# Substitutions in a nanobody designed against YgiN

The target is quinol monooxygenase YgiN from Rhizobium.

Target sequence: MATNNNETAALAPTTYFIKFKVKPGKNADFEKAIGEVMDGVREKETGNVYCDLLRFPEDHQTYAIVERFKDVEASAIHAEGEHIETFKAAILKNDLLDGPPEVQDLAFIRSK

Starting nanobody, numbered sequentially along the chain: EVQLVESGGGLVQAGGSLRLSCVASGITISTHDMAWYRQPPGNERDWVATINIFGLWYADSVKGRFTVSRDNAKNTLYLQMNSLEPEDTATYYCWDRNEKIWGQGTLVTVSS

A model of the two together, with the target as the first chain:
């Protein structure tokens, strides 16, 4: 891939690992809210490659999303999606999280 | 080469305001998970505020008084601090979770 000077960290990453710490007693509400995001991704985002909701086996209050987009444009469309705004509102309205979500970008290496 | 440099700290009377800046160089922070932390004298570094793709997040102790923001054109993270209290006295640090780097810190002293 050709690289130029204005491409260093300028474009949105295409693969994310996101952790959510969910408040005690809020797991079902969180799963419903994030499920609606995932439904929106399935229905509206042709550029999404996968989006999986996971939970840590040793810490039932910590969830993860692992997701990949075809390219930086698809990632940007996701970031601006109305289902994301609805999720943000649900988090605040229902006080779902014990702190901010932790967002990490990852480099895609390969898939089967 | 990759750096975060905070500025804007100083001495201010209780009830006053300050705006802290964190200028990034060698990286672009426009989509990064960025945070402000503070370390009161003789204490541990405490989380203050986060800006990421899910929005703006604040510690309870600063909610309503502090605002985190980002100016992508200037590659700069800000912390607007209003209604300052003596308990806000600390060295304030900028943190980039994506790059796992800290700034050098800027001292805020709030006198009664």
């Amino acid at each position: 891939m050709a690289t130029n000077n204005n491409e260093t960290a300028a474009l949105a990453p295409t693969t994310y690992f996101i952790k959510f710490k969910v408040k005690p007693g809020k797991n079902a509400d969180f799963e419903k809210a994030i499920g609606e995001v995932m439904d929106g991704v399935r229905e509206k985002e042709t550029g999404n490659v996968y989006c999986d909701l996971l939970r840590f086996p040793e810490d039932h209050q910590t969830y993860a999303i692992v997701e990949r987009f075809k390219d930086v444009e698809a990632s940007a469309i996701h970031a601006e999606g109305e289902h994301i705004e609805t999720f943000k509102a649900a988090i605040l309205k229902n006080d779902l999280l014990d702190g901010p979500p932790e967002v990490q970008d990852l480099a895609f290496i390969r898939s089967k | 080469e990759v750096q975060l440099v905070e500025s804007g700290g100083g001495l201010v009377q209780a009830g006053g305001s300050l705006r802290l800046s964190c200028v990034a160089s060698g990286i672009t922070i426009s989509t990064h998970d960025m945070a402000w932390y503070r370390q009161p004298p003789g204490n541990e570094r405490d989380w203050v505020a986060t800006i990421n793709i899910f929005g703006l997040w604040y510690a309870d102790s600063v909610k309503g008084r502090f605002t985190v923001s980002r100016d992508n054109a200037k590659n700069t993270l800000y912390l607007q601090m209003n209604s300052l209290e003596p308990e806000d006295t600390a060295t304030y640090y900028c943190w980039d979770r994506n790059e796992k780097i800290w700034g050098q810190g800027t001292l805020v002293t709030v006198s009664s």

All structures and binding outcomes described here come from computation, and none has been measured.

## CDR2 and CDR3 around target residues 100 to 104

With histidine in place of Phe54 and asparagine in place of Arg97, the nanobody's predicted binding is much weaker. In the starting design, which is the first template, Phe54 of CDR2 sits in a hydrophobic pocket formed by target Ile18, Phe20, Phe87, Pro101 and Val103. Arg97 of CDR3 forms a salt bridge with target Glu102. The variant cannot be placed reliably, and either substitution could be responsible.

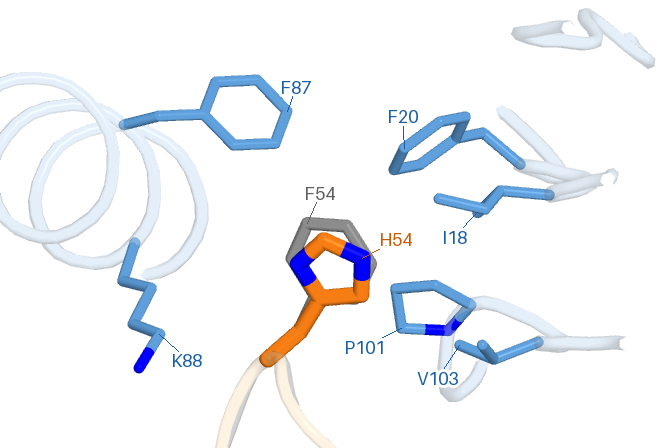
Histidine (orange) in place of Phe54 (gray), overlaid on the template's pose, with target Ile18, Phe20, Phe87 and Val103 in blue. Throughout, dashed lines are the polar contacts of just the one model drawn; the text follows the consensus of the predictions, so the two can differ.

Aspartate in place of Asn52, together with arginine in place of Lys100, is predicted to be damaging. Asn52 hydrogen bonds to the backbone of target Pro101 and rests against Val103, whereas Lys100 only grazes target Gln104. Aspartate lacks the amide's hydrogen bond donor, which may matter here, but the variant's pose is uncertain and the two effects cannot be separated.

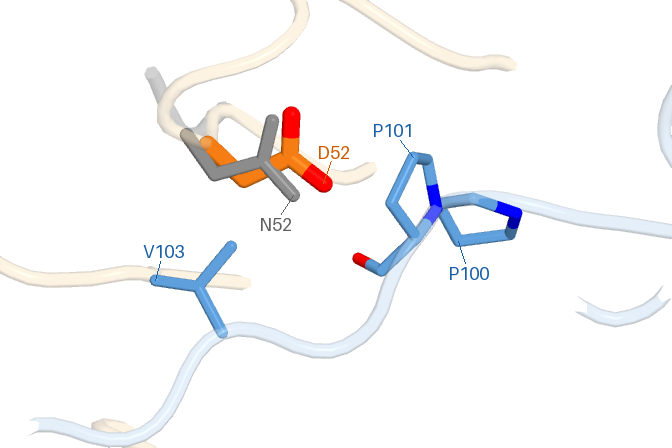
Aspartate in place of Asn52, overlaid on the template's pose beside target Pro100, Pro101 and Val103.

## CDR1 and the flanks of the interface

Phenylalanine in place of Thr31 and tyrosine in place of Trp57 make the modelled interaction stronger, and this variant becomes the template. Thr31 scarcely reaches target Pro13, while Phe31 lies along Ala10, Leu11, Ala12 and Pro13. Tyr57 keeps tryptophan's contacts with target Pro100 and Pro101 but gives up Ile91, Leu97 and Gly99. The added nonpolar contact in CDR1 is a plausible source of the gain, although neither substitution is tested alone.

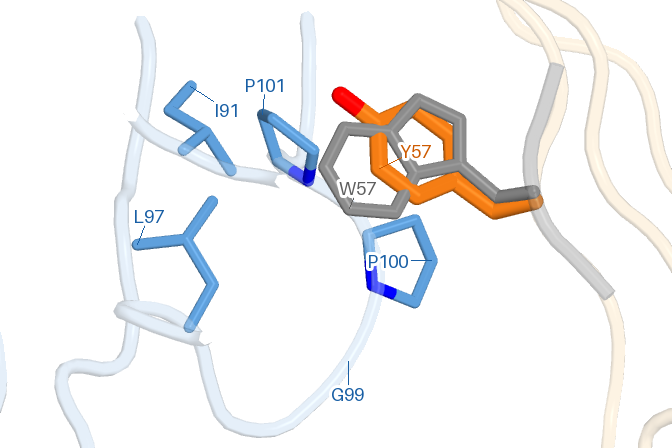
Tyrosine in place of Trp57, with target Ile91, Leu97, Gly99, Pro100 and Pro101.

Lysine in place of Asn98 has a negative predicted effect. Asparagine's hydrogen bond to target Asp105 gives way to packing and a salt bridge with the same residue. Pairing opposite charges is not enough here, perhaps because a long, flexible lysine costs more to immobilize and strip of water than the pairing returns.

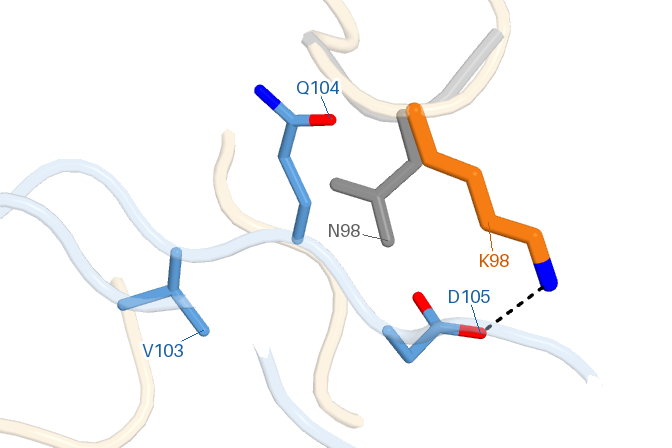
Lysine in place of Asn98, beside target Val103, Gln104 and Asp105.

Predicted binding is weaker with threonine in place of Ser30 and leucine in place of Phe31. Neither new residue holds a steady contact with the target, so the packing along target Ala10 to Pro13 disappears, and the nanobody shifts. Because Ser30 only brushes target Ala10, loss of the aromatic ring seems the likelier cause, though threonine may contribute.

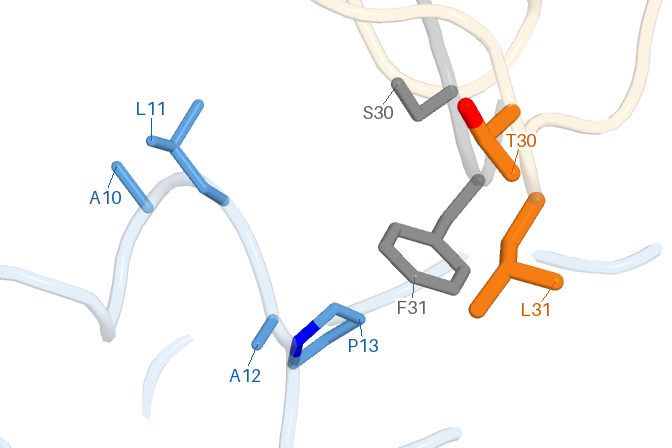
Threonine in place of Ser30 and leucine in place of Phe31, with target Ala10 to Pro13.

## The hydrophobic pocket and the adjoining strand

Proline in place of Phe54, combined with asparagine in place of Lys100, is predicted to be very harmful. No dependable binding mode emerges. Proline cannot reach into the target pocket as a phenyl ring does, and it may distort CDR2. That probably matters more than the marginal contact between Lys100 and target Gln104, but the pair is assessed only together.

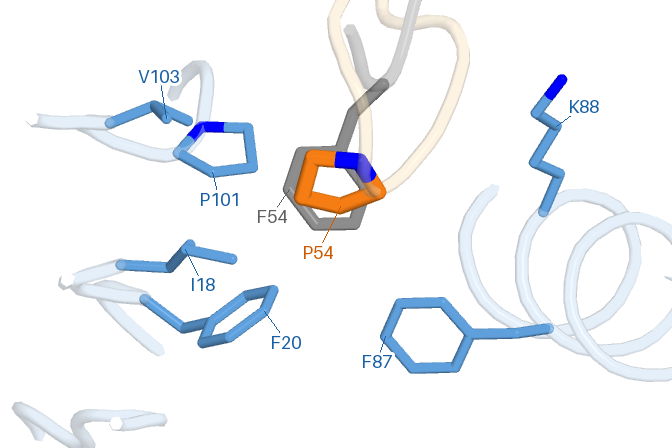
Proline in place of Phe54, with target Ile18, Phe20, Phe87, Pro101 and Val103.

When tyrosine stands in place of Arg97, the modelled interaction gets much weaker. Arginine lies against target Glu102 and pairs with its carboxylate, while the variant finds no well-defined position. This single substitution shows that position 97 matters in its own right, and suggests that a bulky neutral ring cannot replace the positive charge.

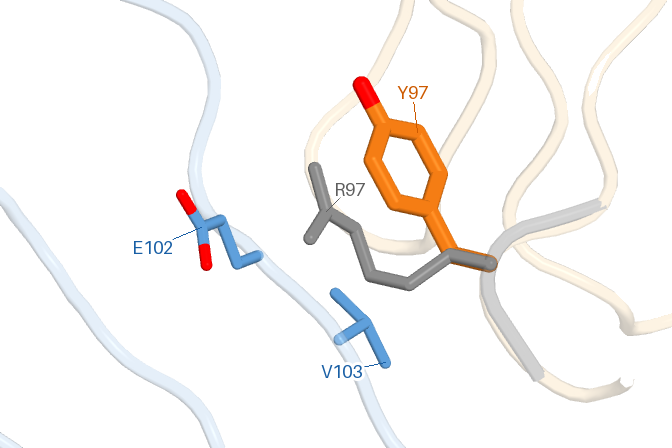
Tyrosine in place of Arg97, overlaid on the template's pose next to target Glu102 and Val103.

Tyrosine in place of Phe54 is predicted to be advantageous and is carried forward. The ring keeps the same target neighbours, Ile18, Phe20, Phe87, Pro101 and Val103, and elsewhere binder Phe31 gains contact with target Ala79. The pocket appears to accommodate the extra hydroxyl, but no hydrogen bond is seen for it, so the local contacts do not explain the gain.

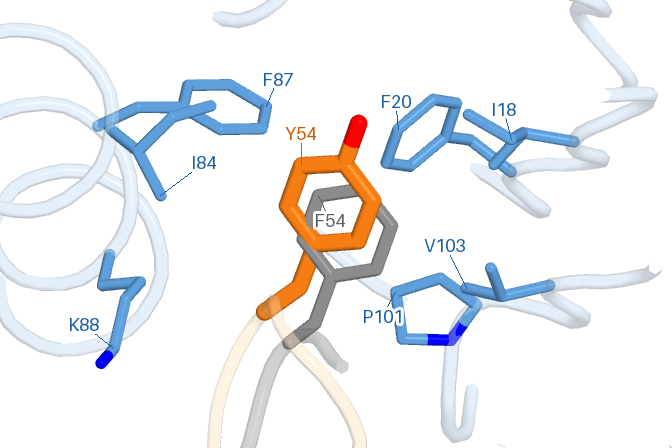
Tyrosine in place of Phe54, among target Ile18, Phe20, Phe87, Pro101 and Val103.

For threonine in place of Tyr57 with tyrosine in place of Asn98, the predicted effect is strongly negative. In the template, Tyr57 covers target Pro100 and Pro101, and Asn98 rests on target Asp105. The variant has no trustworthy pose. Removing an aromatic face from the prolines and crowding the aspartate with a large ring are both possible causes.

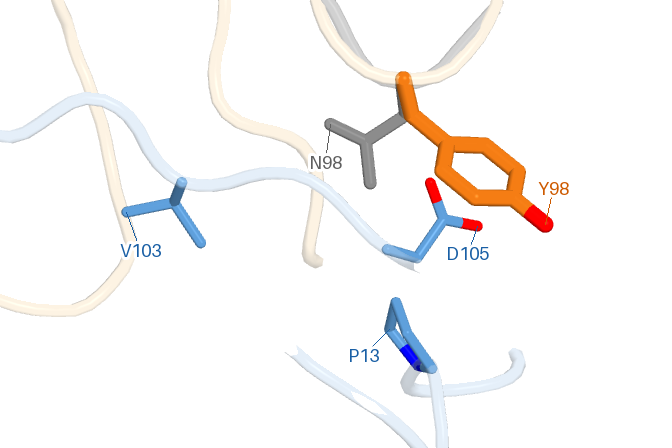
Tyrosine in place of Asn98, overlaid on the template's pose near target Pro13, Val103 and Asp105.

Glutamate in place of Arg97 leaves predicted binding far weaker. The template's arginine contacts target Glu102 and Gln104 and forms a salt bridge with the former, whereas the variant's placement is unresolved. Reversing the charge presumably turns attraction to Glu102 into repulsion.

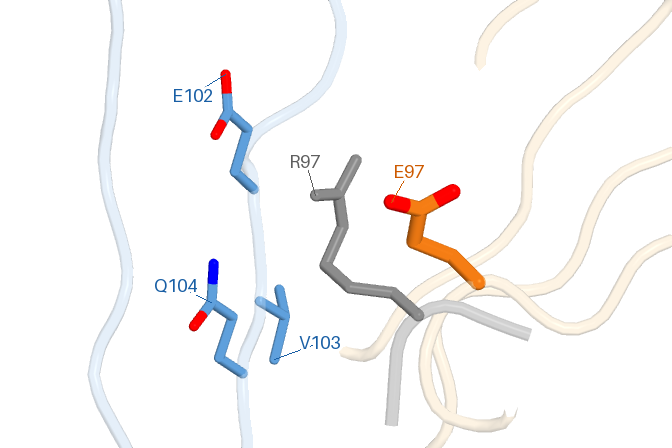
Glutamate in place of Arg97, with target Glu102, Val103 and Gln104.

A variant carrying tyrosine in place of Asp33 and arginine in place of Asn98 has a much weaker modelled interaction. Asp33 ordinarily touches target Val103 and hydrogen bonds to its backbone, while Asn98 meets Asp105 on the same target strand. Larger side chains may prevent this close approach, but without a credible pose or separate tests, neither can be singled out.

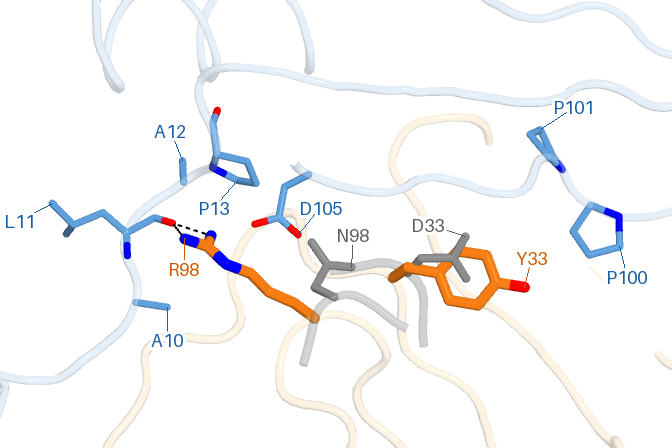
Tyrosine in place of Asp33 and arginine in place of Asn98, with target Ala10 to Pro13, Pro100, Pro101 and Asp105.

Glutamine in place of Asn98 is predicted to be highly damaging. Asparagine sits against target Asp105, and with glutamine the complex is no longer modelled with confidence. The two residues share an amide and differ by one methylene group, which suggests that this position is sensitive to side-chain length.

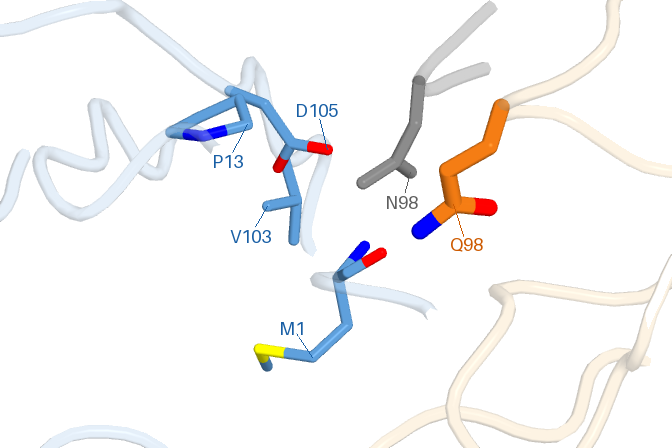
Glutamine in place of Asn98, with target Pro13, Val103 and Asp105.

## Around target Glu80, Glu102 and Asp105

Arginine in place of both Ser30 and His32 is predicted to be helpful, and the pair joins the template. Ser30 has only a glancing contact with target Ala10, whereas Arg30 forms a salt bridge with Glu80 on a target helix. His32 has no steady partner, and Arg32 just reaches target Asp105. Binder Asn98 also gains a hydrogen bond to the Asp105 backbone, while Phe31 loses target Ala12 and Ile53 loses target Val103. Positive charge plausibly suits these acidic surroundings, although the share of each arginine is unknown.

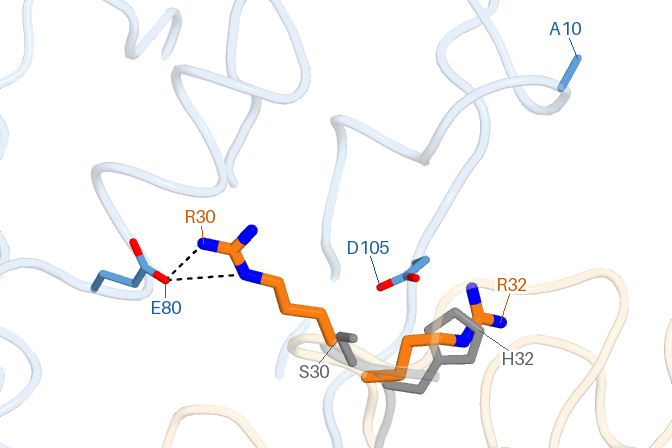
Arginine in place of Ser30 and His32, with target Ala10, Glu80 and Asp105.

The modelled interaction gets far weaker with glutamate in place of Arg97 and glutamine in place of Asn98. Here Gln98 retains asparagine's packing and hydrogen bonds with target Asp105, and Phe31 regains target Ala12. Glu97, however, puts a negative charge close to target Glu102 and removes the salt bridge. Repulsion is the most visible explanation, though each substitution is also unfavorable alone on the preceding template.

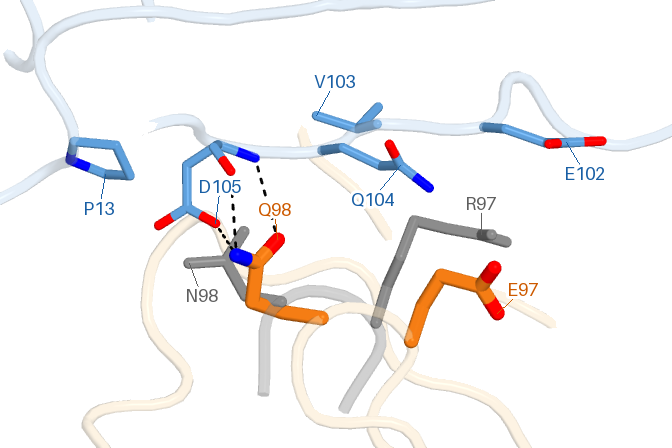
Glutamate in place of Arg97 and glutamine in place of Asn98, along target Glu102 to Asp105.

On the same Arg30 and Arg32 template, glutamine in place of Asn98 by itself is predicted to be harmful. Gln98 still touches target Asp105 but loses the hydrogen bonds to its side chain and backbone. The longer amide can make those bonds, as the previous variant shows, but seems to do so less dependably. Asn98 is retained.

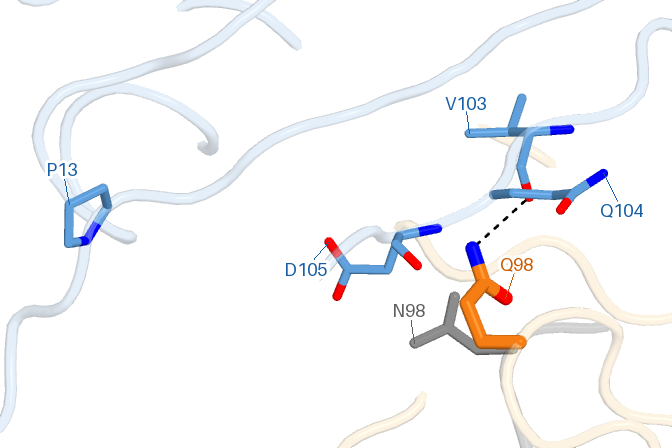
Glutamine in place of Asn98, beside target Pro13, Val103, Gln104 and Asp105.

## CDR2 and the target's helical face

Aspartate in place of Gly55 gives weaker predicted binding. Glycine hardly meets target Lys88, while aspartate forms a salt bridge with it and lies against both Lys88 and Leu92. The nanobody also changes position, and Arg97 picks up contact with target Gln104. The displacement, or the loss of glycine's backbone freedom, may outweigh the new charge pair.

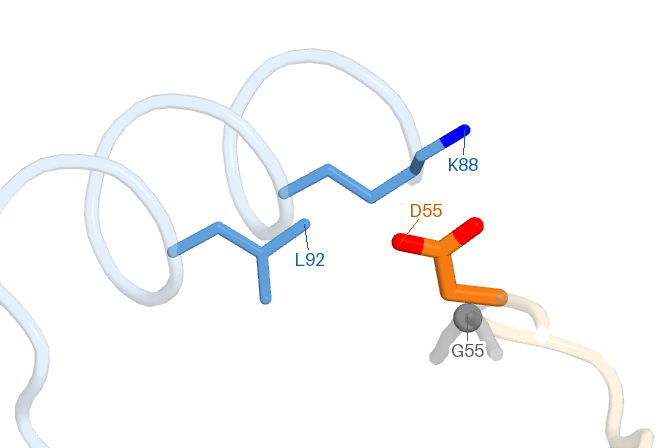
Aspartate in place of Gly55, with target Lys88 and Leu92.

The predicted effect of tryptophan in place of Ile53 is negative. Isoleucine only skims target Ala79, Ile84 and Lys88, whereas the indole presses against Tyr16, His78, Ala79 and Val103. Binder Asn98 also gains a hydrogen bond to target Gln104. These added contacts do not account for the outcome, and Ile53 stays.

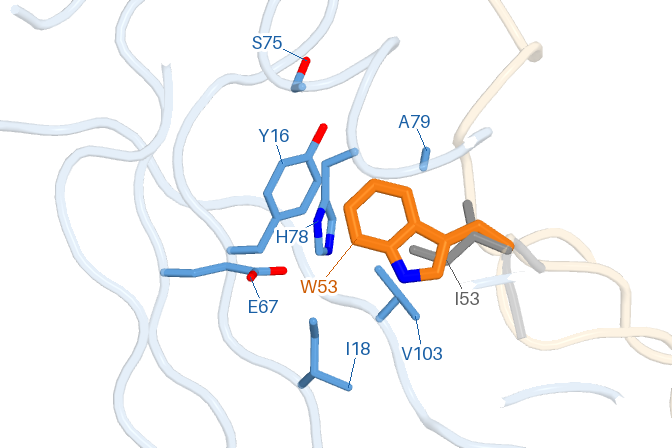
Tryptophan in place of Ile53, with target Tyr16, His78, Ala79 and Val103.

## The interface as a whole

The best design carries arginine in place of Ser30 and His32, phenylalanine in place of Thr31, and tyrosine in place of Phe54 and Trp57. Its predicted binding is much stronger than that of the starting nanobody, and its interface is modelled with confidence.

Final sequence: EVQLVESGGGLVQAGGSLRLSCVASGITIRFRDMAWYRQPPGNERDWVATINIYGLYYADSVKGRFTVSRDNAKNTLYLQMNSLEPEDTATYYCWDRNEKIWGQGTLVTVSS

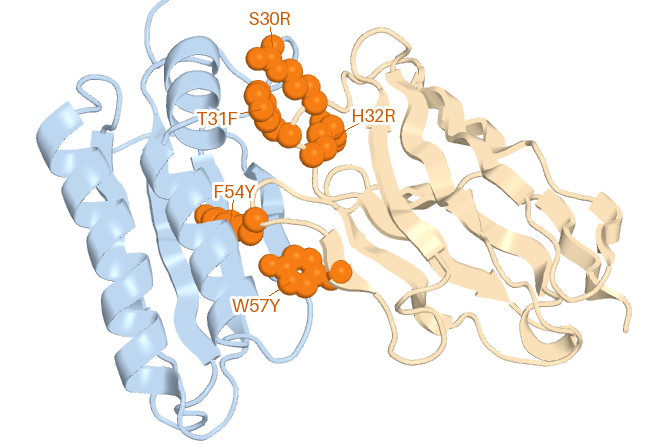
The final complex, with the target in pale blue, the nanobody in pale orange and the side chains that differ from the start as orange spheres.

The predictions favor a six-membered aromatic ring at binder position 54, with tyrosine ahead of phenylalanine, to fill the pocket around target Ile18, Phe20 and Phe87. Along the adjoining target strand they favor arginine at binder position 97 opposite Glu102, and the short amide of asparagine at 98 opposite Asp105. Single substitutions support each of these preferences.

Other preferences rest on paired substitutions and are less certain. The small polar Asp33 and Asn52 hydrogen bond to the target backbone at Val103 and Pro101, respectively. Tyr57 covers target Leu97, Pro100 and Pro101, with the unvaried Trp47 and Thr50 also against Pro100. In CDR1, the favored combination has arginines at 30 and 32, the former paired with target Glu80, and an aromatic ring at 31. In the final model that ring lies on target Ala76, Ala79 and Glu80, having left its earlier partners near the N terminus.

The predictions argue against removing or reversing the charge at binder position 97, enlarging the side chain at 98, or placing tryptophan at 53 or aspartate at 55. A new salt bridge or broader packing does not by itself strengthen predicted binding. Every favored variant keeps the aromatic ring in the pocket and the same polar residues along the strand.